Scientist: The target is a DUF3572 domain-containing protein from Rhodospirillales.

Target sequence: MTPESAETVALKALAFIAADSDELERLLARTGLTPETLRSQAGDPALLGGVLDFLLEQDDRLLAFCQDAGLAPEETTRARSRLPGGAGEMVLP

Starting minibinder: MSKKEKKKRKKELKRLIKELYKKPAKNKLKIYEKARKRGESPEKADRIIDWIYIIIEALEDLAKELDN

Modelled complex:
Amino acid sequence: MTPESAETVALKALAFIAADSDELERLLARTGLTPETLRSQAGDPALLGGVLDFLLEQDDRLLAFCQDAGLAPEETTRARSRLPGGAGEMVLP
Amino acid sequence: MSKKEKKKRKKELKRLIKELYKKPAKNKLKIYEKARKRGESPEKADRIIDWIYIIIEALEDLAKELDN
Repeated sequence: MTPESAETVALKALAFIAADSDELERLLARTGLTPETLRSQAGDPALLGGVLDFLLEQDDRLLAFCQDAGLAPEETTRARSRLPGGAGEMVLP
Repeated sequence: MSKKEKKKRKKELKRLIKELYKKPAKNKLKIYEKARKRGESPEKADRIIDWIYIIIEALEDLAKELDN
């Protein structure tokens, strides 16, 4: 089975965050997204990377997403590294 | 992106849109209640609800773009 693409993982993350009004509010405050940007760039890898950054900033947030999406945390970290702005360096275990 | 990957992503987007549509519409009252209990203005709740629909619309537009 081919792993989900980084963009698809990030879209799942956006939908997960939007389903919780408190988390959505925090995403918007943290990222400064505007309706114009979201409508025109929801599929843009740079925007999607920022959504994953939001999840990766707190372990509780990341784990909740992974449980909902059926993903390992490593899959989310790998998806972030494949999107622009996420990986200046590779961190291997 | 391959046509096979586009079809898979479109299917996933439709599923996410359906889930989002159910949860925000069902929870509008709860969003206003949270704002009221926190001493926040009802306009703040209005903005959060608006944002949920903006996200739904953006996912719908993205799914339509995958048809092209």

All structures and binding effects here are computed predictions, with no experimental measurement behind them.

What happens when the binder changes E to I at position 12, W to D at 51 and E to M at 57?

Colleague: Predicted binding is improved, and this becomes the parent. I12 trades a salt bridge to target K12 for contact with that residue and T8. D51 keeps only target P35 from the broad patch that tryptophan covered. M57 lies against target R39, whose salt bridge passes from binder E57 to D61. No edit can be credited alone.

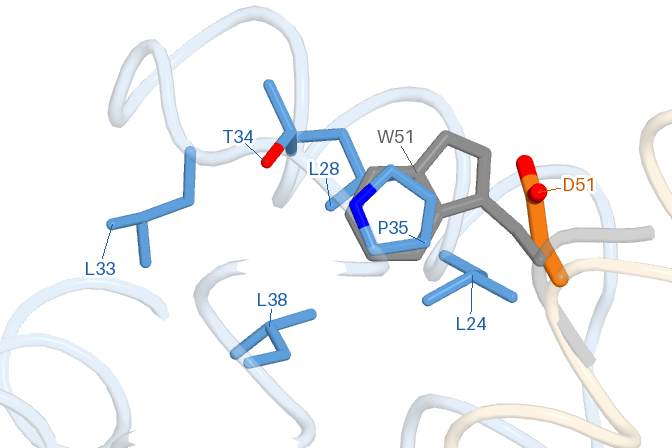
W to D at position 51 near target L28, P35 and L38, with the old side chain gray, the new one orange and target residues blue. The close-ups each come from a single predicted structure, whose polar contacts are dashed; the text follows the consensus of the predictions, so the two can differ.

Scientist: What about E to R at position 5, L to F at 16 and L to V at 62?

Colleague: They bring a large predicted loss, so the parent stays. R5 has no lasting contact, and F16 keeps leucine's partners, target K12 and A15. The shorter V62 still reaches target L11 and A42 but loses G43, which may contribute.

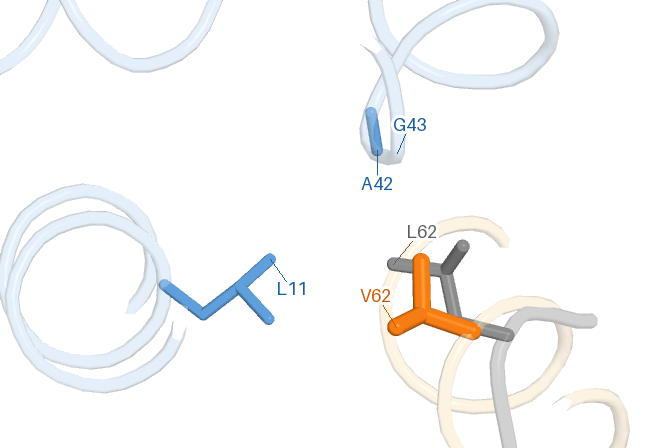
L to V at position 62 beside target L11, A42 and G43.

Scientist: And K to E at position 22, D to R at 50 and I to L at 54?

Colleague: Predicted binding is essentially unchanged, and the edits are not kept. Binder positions 22 and 50 have no steady hold on the target with either charge. L54 retains target P35 but lets go of R39.

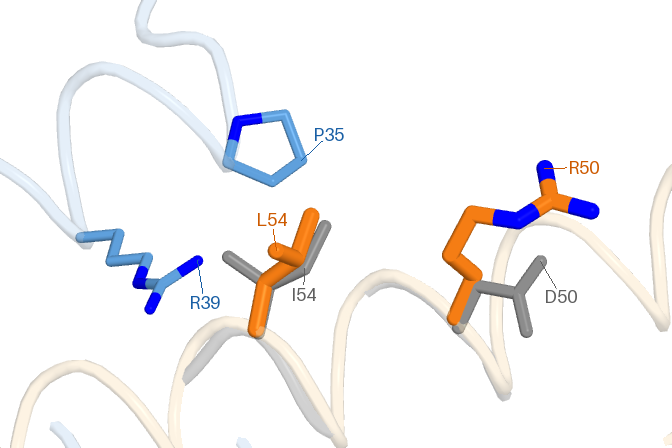
I to L at position 54 and D to R at 50, with target P35 and R39.

Scientist: How do D to I at position 51, I to W at 52 and L to V at 59 fare?

Colleague: Predicted affinity is much lower, and we keep the parent. The complex cannot be modelled reliably, so the new contacts are unknown. Binder D51 touched target P35, while I52 grazed A18 and L24, and L59 grazed L11 and A15. Tryptophan might crowd the interface, but that is a guess.

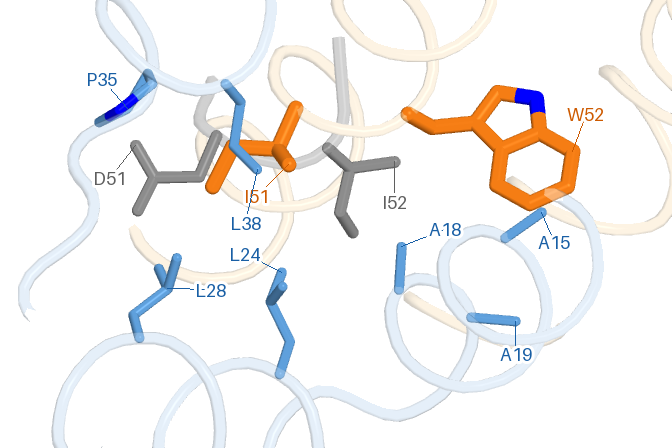
D to I at position 51 and I to W at 52, near target A18, L24 and P35.

Scientist: Suppose we change E to Q at position 5 and R to Y at 9.

Colleague: Predicted binding is reduced, so both are dropped. Binder R9, in the first helix, made a salt bridge with target E7 and a hydrogen bond to T8. Tyrosine rests against E7 and L11 but makes neither bond, a plausible cost. Q5 loses only a faint touch on target T2.

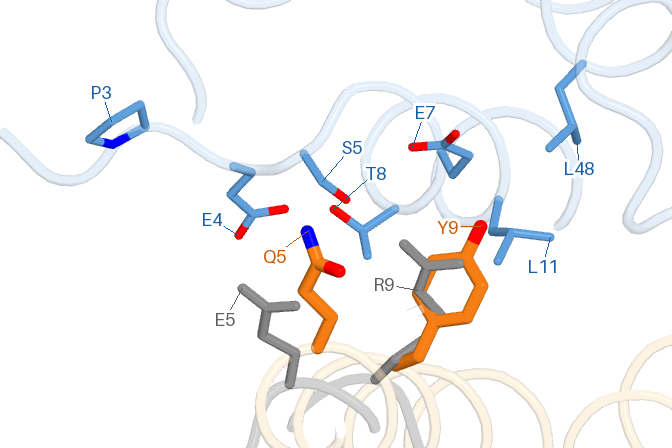
R to Y at position 9 and E to Q at 5, near target E7, T8 and L11.

Scientist: What comes of R to I at position 15 and L to F at 62?

Colleague: A large predicted loss, leaving the parent in place. I15 removes a positive charge near target K12, which ought to ease repulsion. F62 keeps target L11 and G43 but loses A42. These contacts hardly explain so steep a drop.

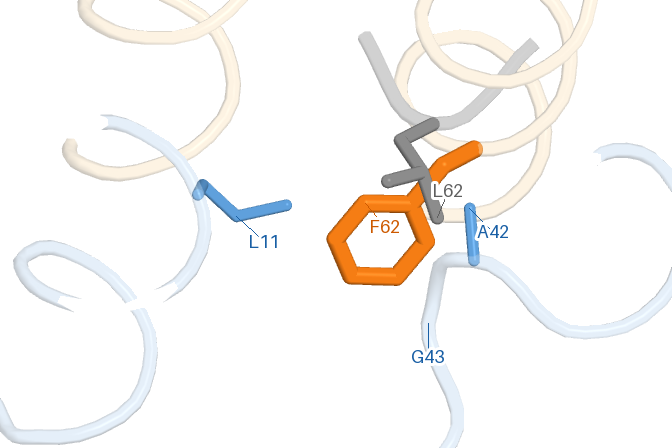
L to F at position 62 beside target L11, A42 and G43.

Scientist: And L to F at position 59 with L to Y at 62?

Colleague: Predicted affinity is higher, giving a new parent. On the binder's second helix, L59 only brushed target L11 and A15, whereas F59 sits against both and L14. Y62 touches target L11 and G43, and binder R9, L13 and L16 also meet L11. Fuller burial of this hydrophobic patch probably helps, though the two edits are not separated.

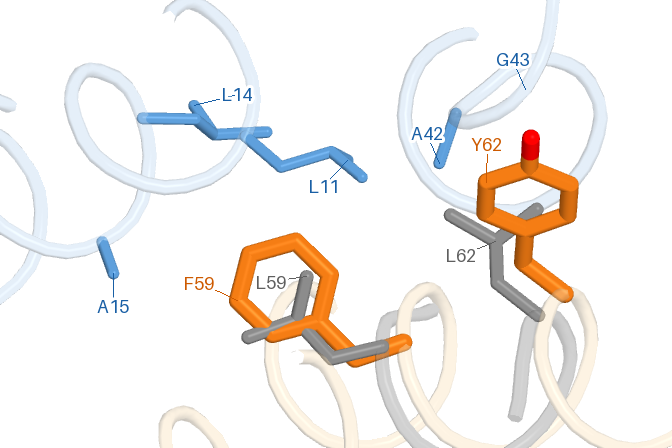
L to F at position 59 and L to Y at 62, with target L11, L14, A15, A42 and G43.

Scientist: How about D to R at position 50 and A to G at 58?

Colleague: This step yields a predicted gain and is carried forward. Position 50 still has no steady contact. Binder A58 leaned on target R39, while G58 only skims R39 and A42, and binder Y62 now reaches A42. Removing the methyl may let the helix settle closer, but an effect of R50 cannot be excluded.

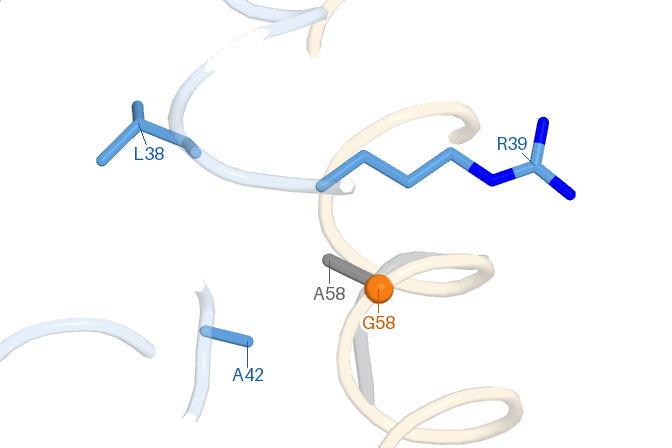
A to G at position 58 near target L38, R39 and A42.

Scientist: What follows from I to A at position 17, K to E at 22 and I to L at 54?

Colleague: Predicted binding stays about level, so the parent stands. Binder positions 17 and 22 make no lasting target contact before or after. L54 again holds target P35 without R39.

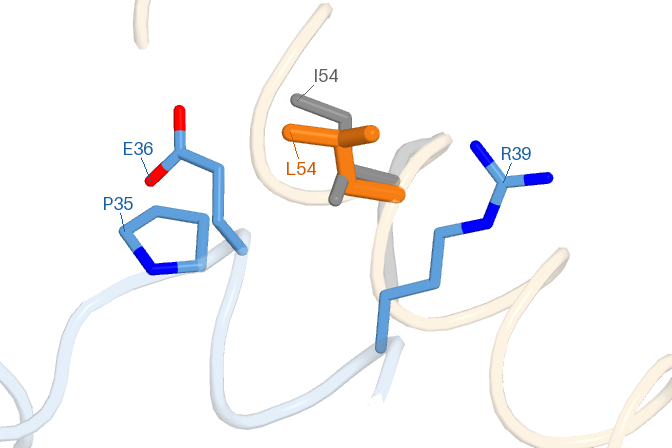
I to L at position 54 beside target P35, E36 and R39.

Scientist: Take I to L at position 12, K to Y at 34 and G to D at 58.

Colleague: Predicted binding is sharply reduced, with no trustworthy placement of the binder, and nothing is kept. Binder I12 touched target T8. Tyrosine cannot reproduce the salt bridge from binder K34 to target D22, and aspartate may not fit where G58 skimmed target R39 and A42. Any of these could matter.

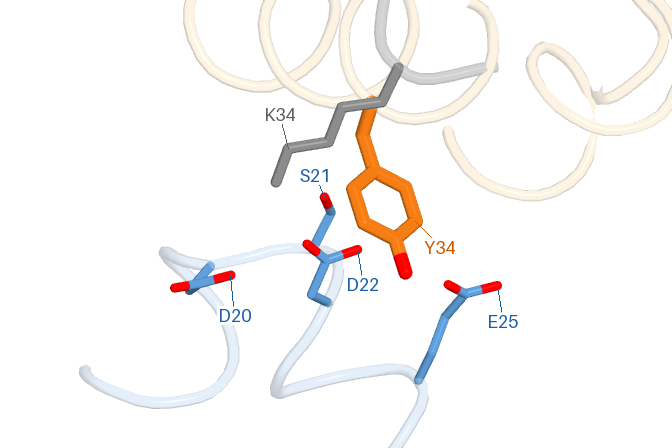
K to Y at position 34, overlaid on the parent's pose, near target D20, S21, D22 and E25.

Scientist: What about R to A at position 9, L to T at 16 and F to L at 59?

Colleague: Predicted affinity is far lower, so these are discarded. A9 loses the salt bridge to target E7 and the hydrogen bond to S5. T16 keeps target A15 but loses L11 and K12, and L59 merely grazes target L14 and A42. The smaller side chains probably leave the L11 patch poorly covered.

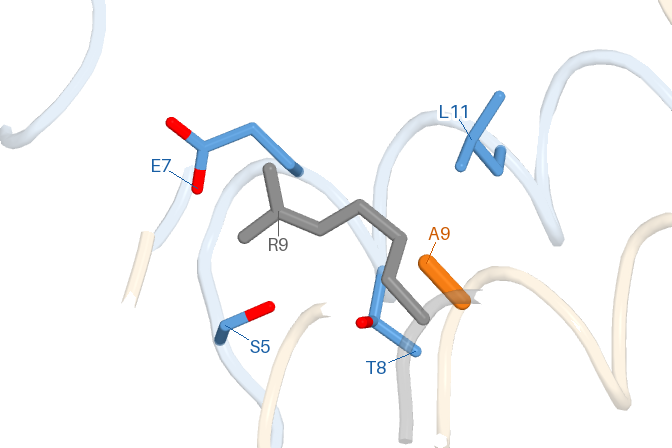
R to A at position 9 near target S5, E7, T8 and L11.

Scientist: And M to Y at position 57, F to Y at 59 and Y to H at 62?

Colleague: The predicted loss is large, and the parent remains. Y57 still lies along target R39. Y59 gains a hydrogen bond to the backbone of target A42 but leaves A15, and H62 loses target L11. The new bond may not repay putting more polar groups on a hydrophobic surface.

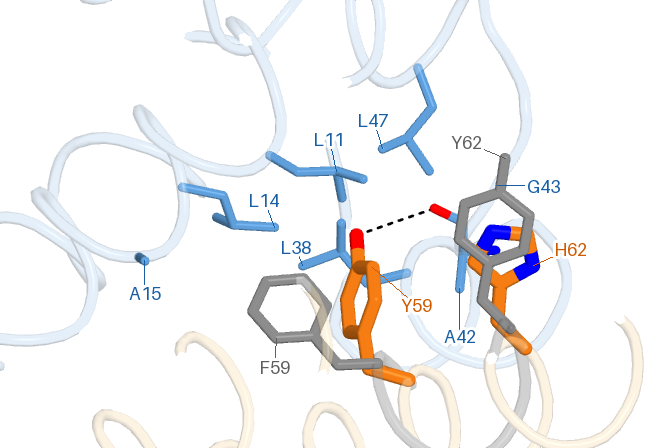
F to Y at position 59 and Y to H at 62, with target L11, L14, A15, A42 and G43.

Scientist: How do R to Q at position 38, D to K at 51 and G to Y at 58 do?

Colleague: Predicted binding is greatly reduced, no dependable complex emerges, and the edits are dropped. Glutamine cannot keep the salt bridge from binder R38 to target D22. K51 reverses a charge beside target P35, and Y58 adds a ring where glycine lay near target R39 and A42. Lost charge pairing and crowding are both possible causes.

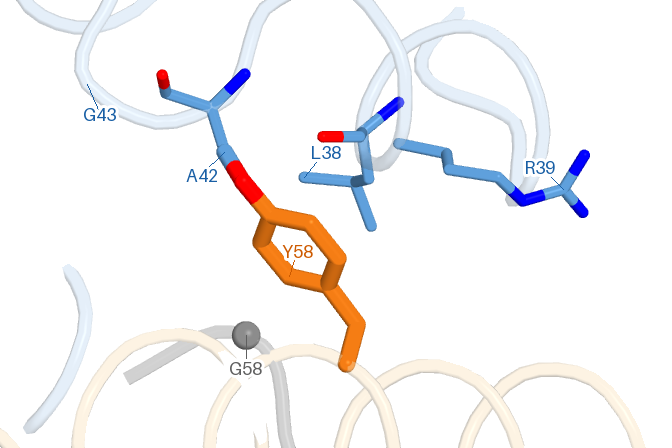
G to Y at position 58 near target L38, R39, A42 and G43.

Scientist: What about R to L at position 9 and Y to E at 53?

Colleague: Predicted affinity is lower, so we stay with the parent. L9 keeps target L11 but forfeits the bonds to E7 and S5. Binder position 53 has no steady contact either way, making the missing arginine the likelier cause.

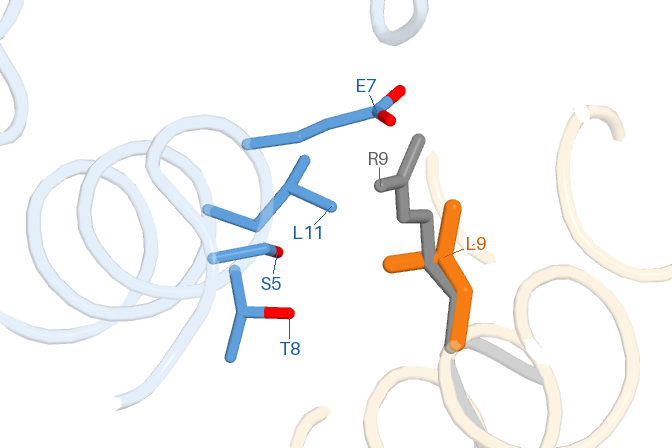
R to L at position 9 near target S5, E7, T8 and L11.

Scientist: And E to H at position 5, R to W at 9 and K to L at 34?

Colleague: That gives a large predicted loss, with the binder's position uncertain, and it is set aside. Binder E5 had no stable partner, but R9 and K34 paired with target E7 and D22. Removing both positive charges plausibly weakens two separate anchors.

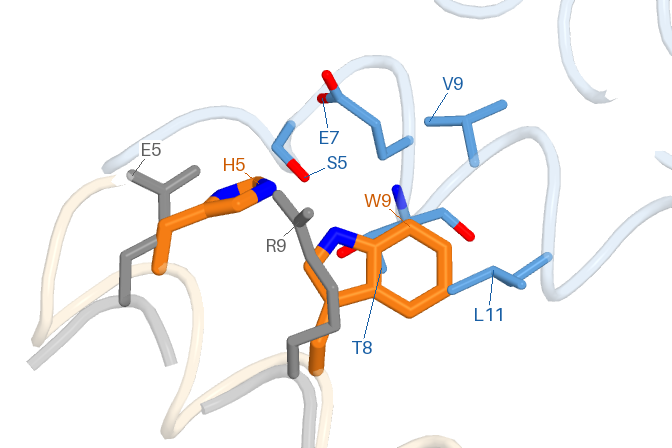
R to W at position 9 and E to H at 5, overlaid on the parent's pose, near target S5, E7 and L11.

Scientist: What happens with K to E at position 7 and I to L at 54?

Colleague: Predicted binding is strongly reduced, and the parent is retained. L54 keeps target P35 and R39, and binder position 7 has no steady contact with either side chain. Leucine 54 appeared in two neutral steps, which casts suspicion on the charge reversal, but the contacts offer no explanation.

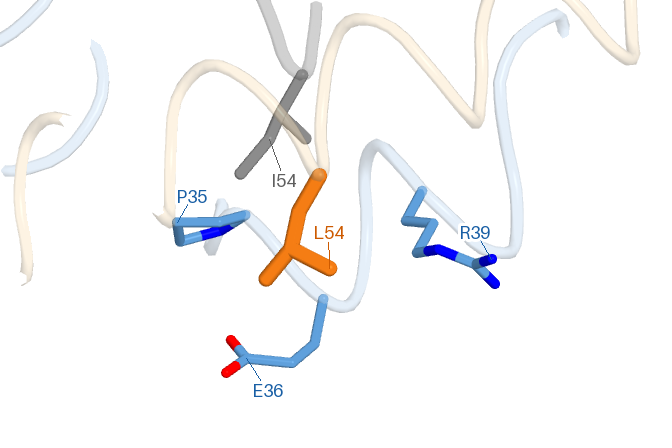
I to L at position 54 with target P35, E36 and R39.

Scientist: Which design is best overall?

Colleague: The one combining steps 1, 7 and 8, with binder I12, R50, D51, M57, G58, F59 and Y62. Its interface is confidently modelled, and its predicted affinity is far higher than at the start.

Final sequence: MSKKEKKKRKKILKRLIKELYKKPAKNKLKIYEKARKRGESPEKADRIIRDIYIIIMGFEDYAKELDN

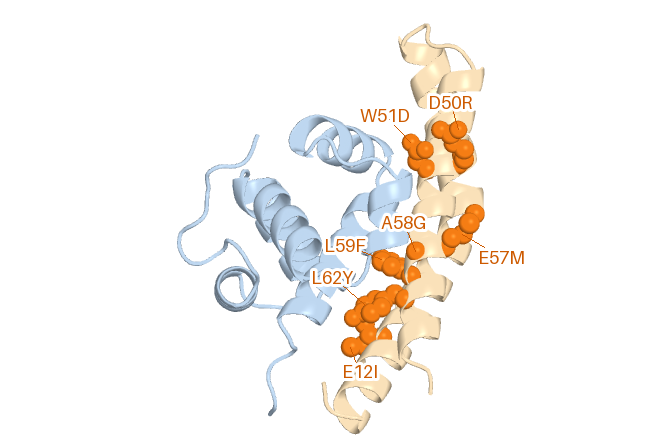
The whole final complex, with the target pale blue, the binder pale orange and side chains that differ from the start as orange spheres.

Scientist: What does this target want from a binder?

Colleague: The predictions favor a hydrophobic center ringed by matched charges. Binder L13, L16, L20, I55 and F59 cover target L11, L14, A15, A18, L24 and L38, with Y62 reaching the A42 and G43 loop. Binder I54 and M57 give nonpolar contact with target R39, and glycine suits nearby position 58.

Around that center, they favor positive side chains on the binder facing the target's acids: R9 with E7, K34 and R38 with D22, and K44 with E25. In return, binder D61 pairs with target R39.

They disfavor replacing binder R9, removing the charges facing target D22, enlarging position 58, or making 16, 59 and 62 smaller or more polar than in the final design. These lessons all come from combined edits, so each is an inference.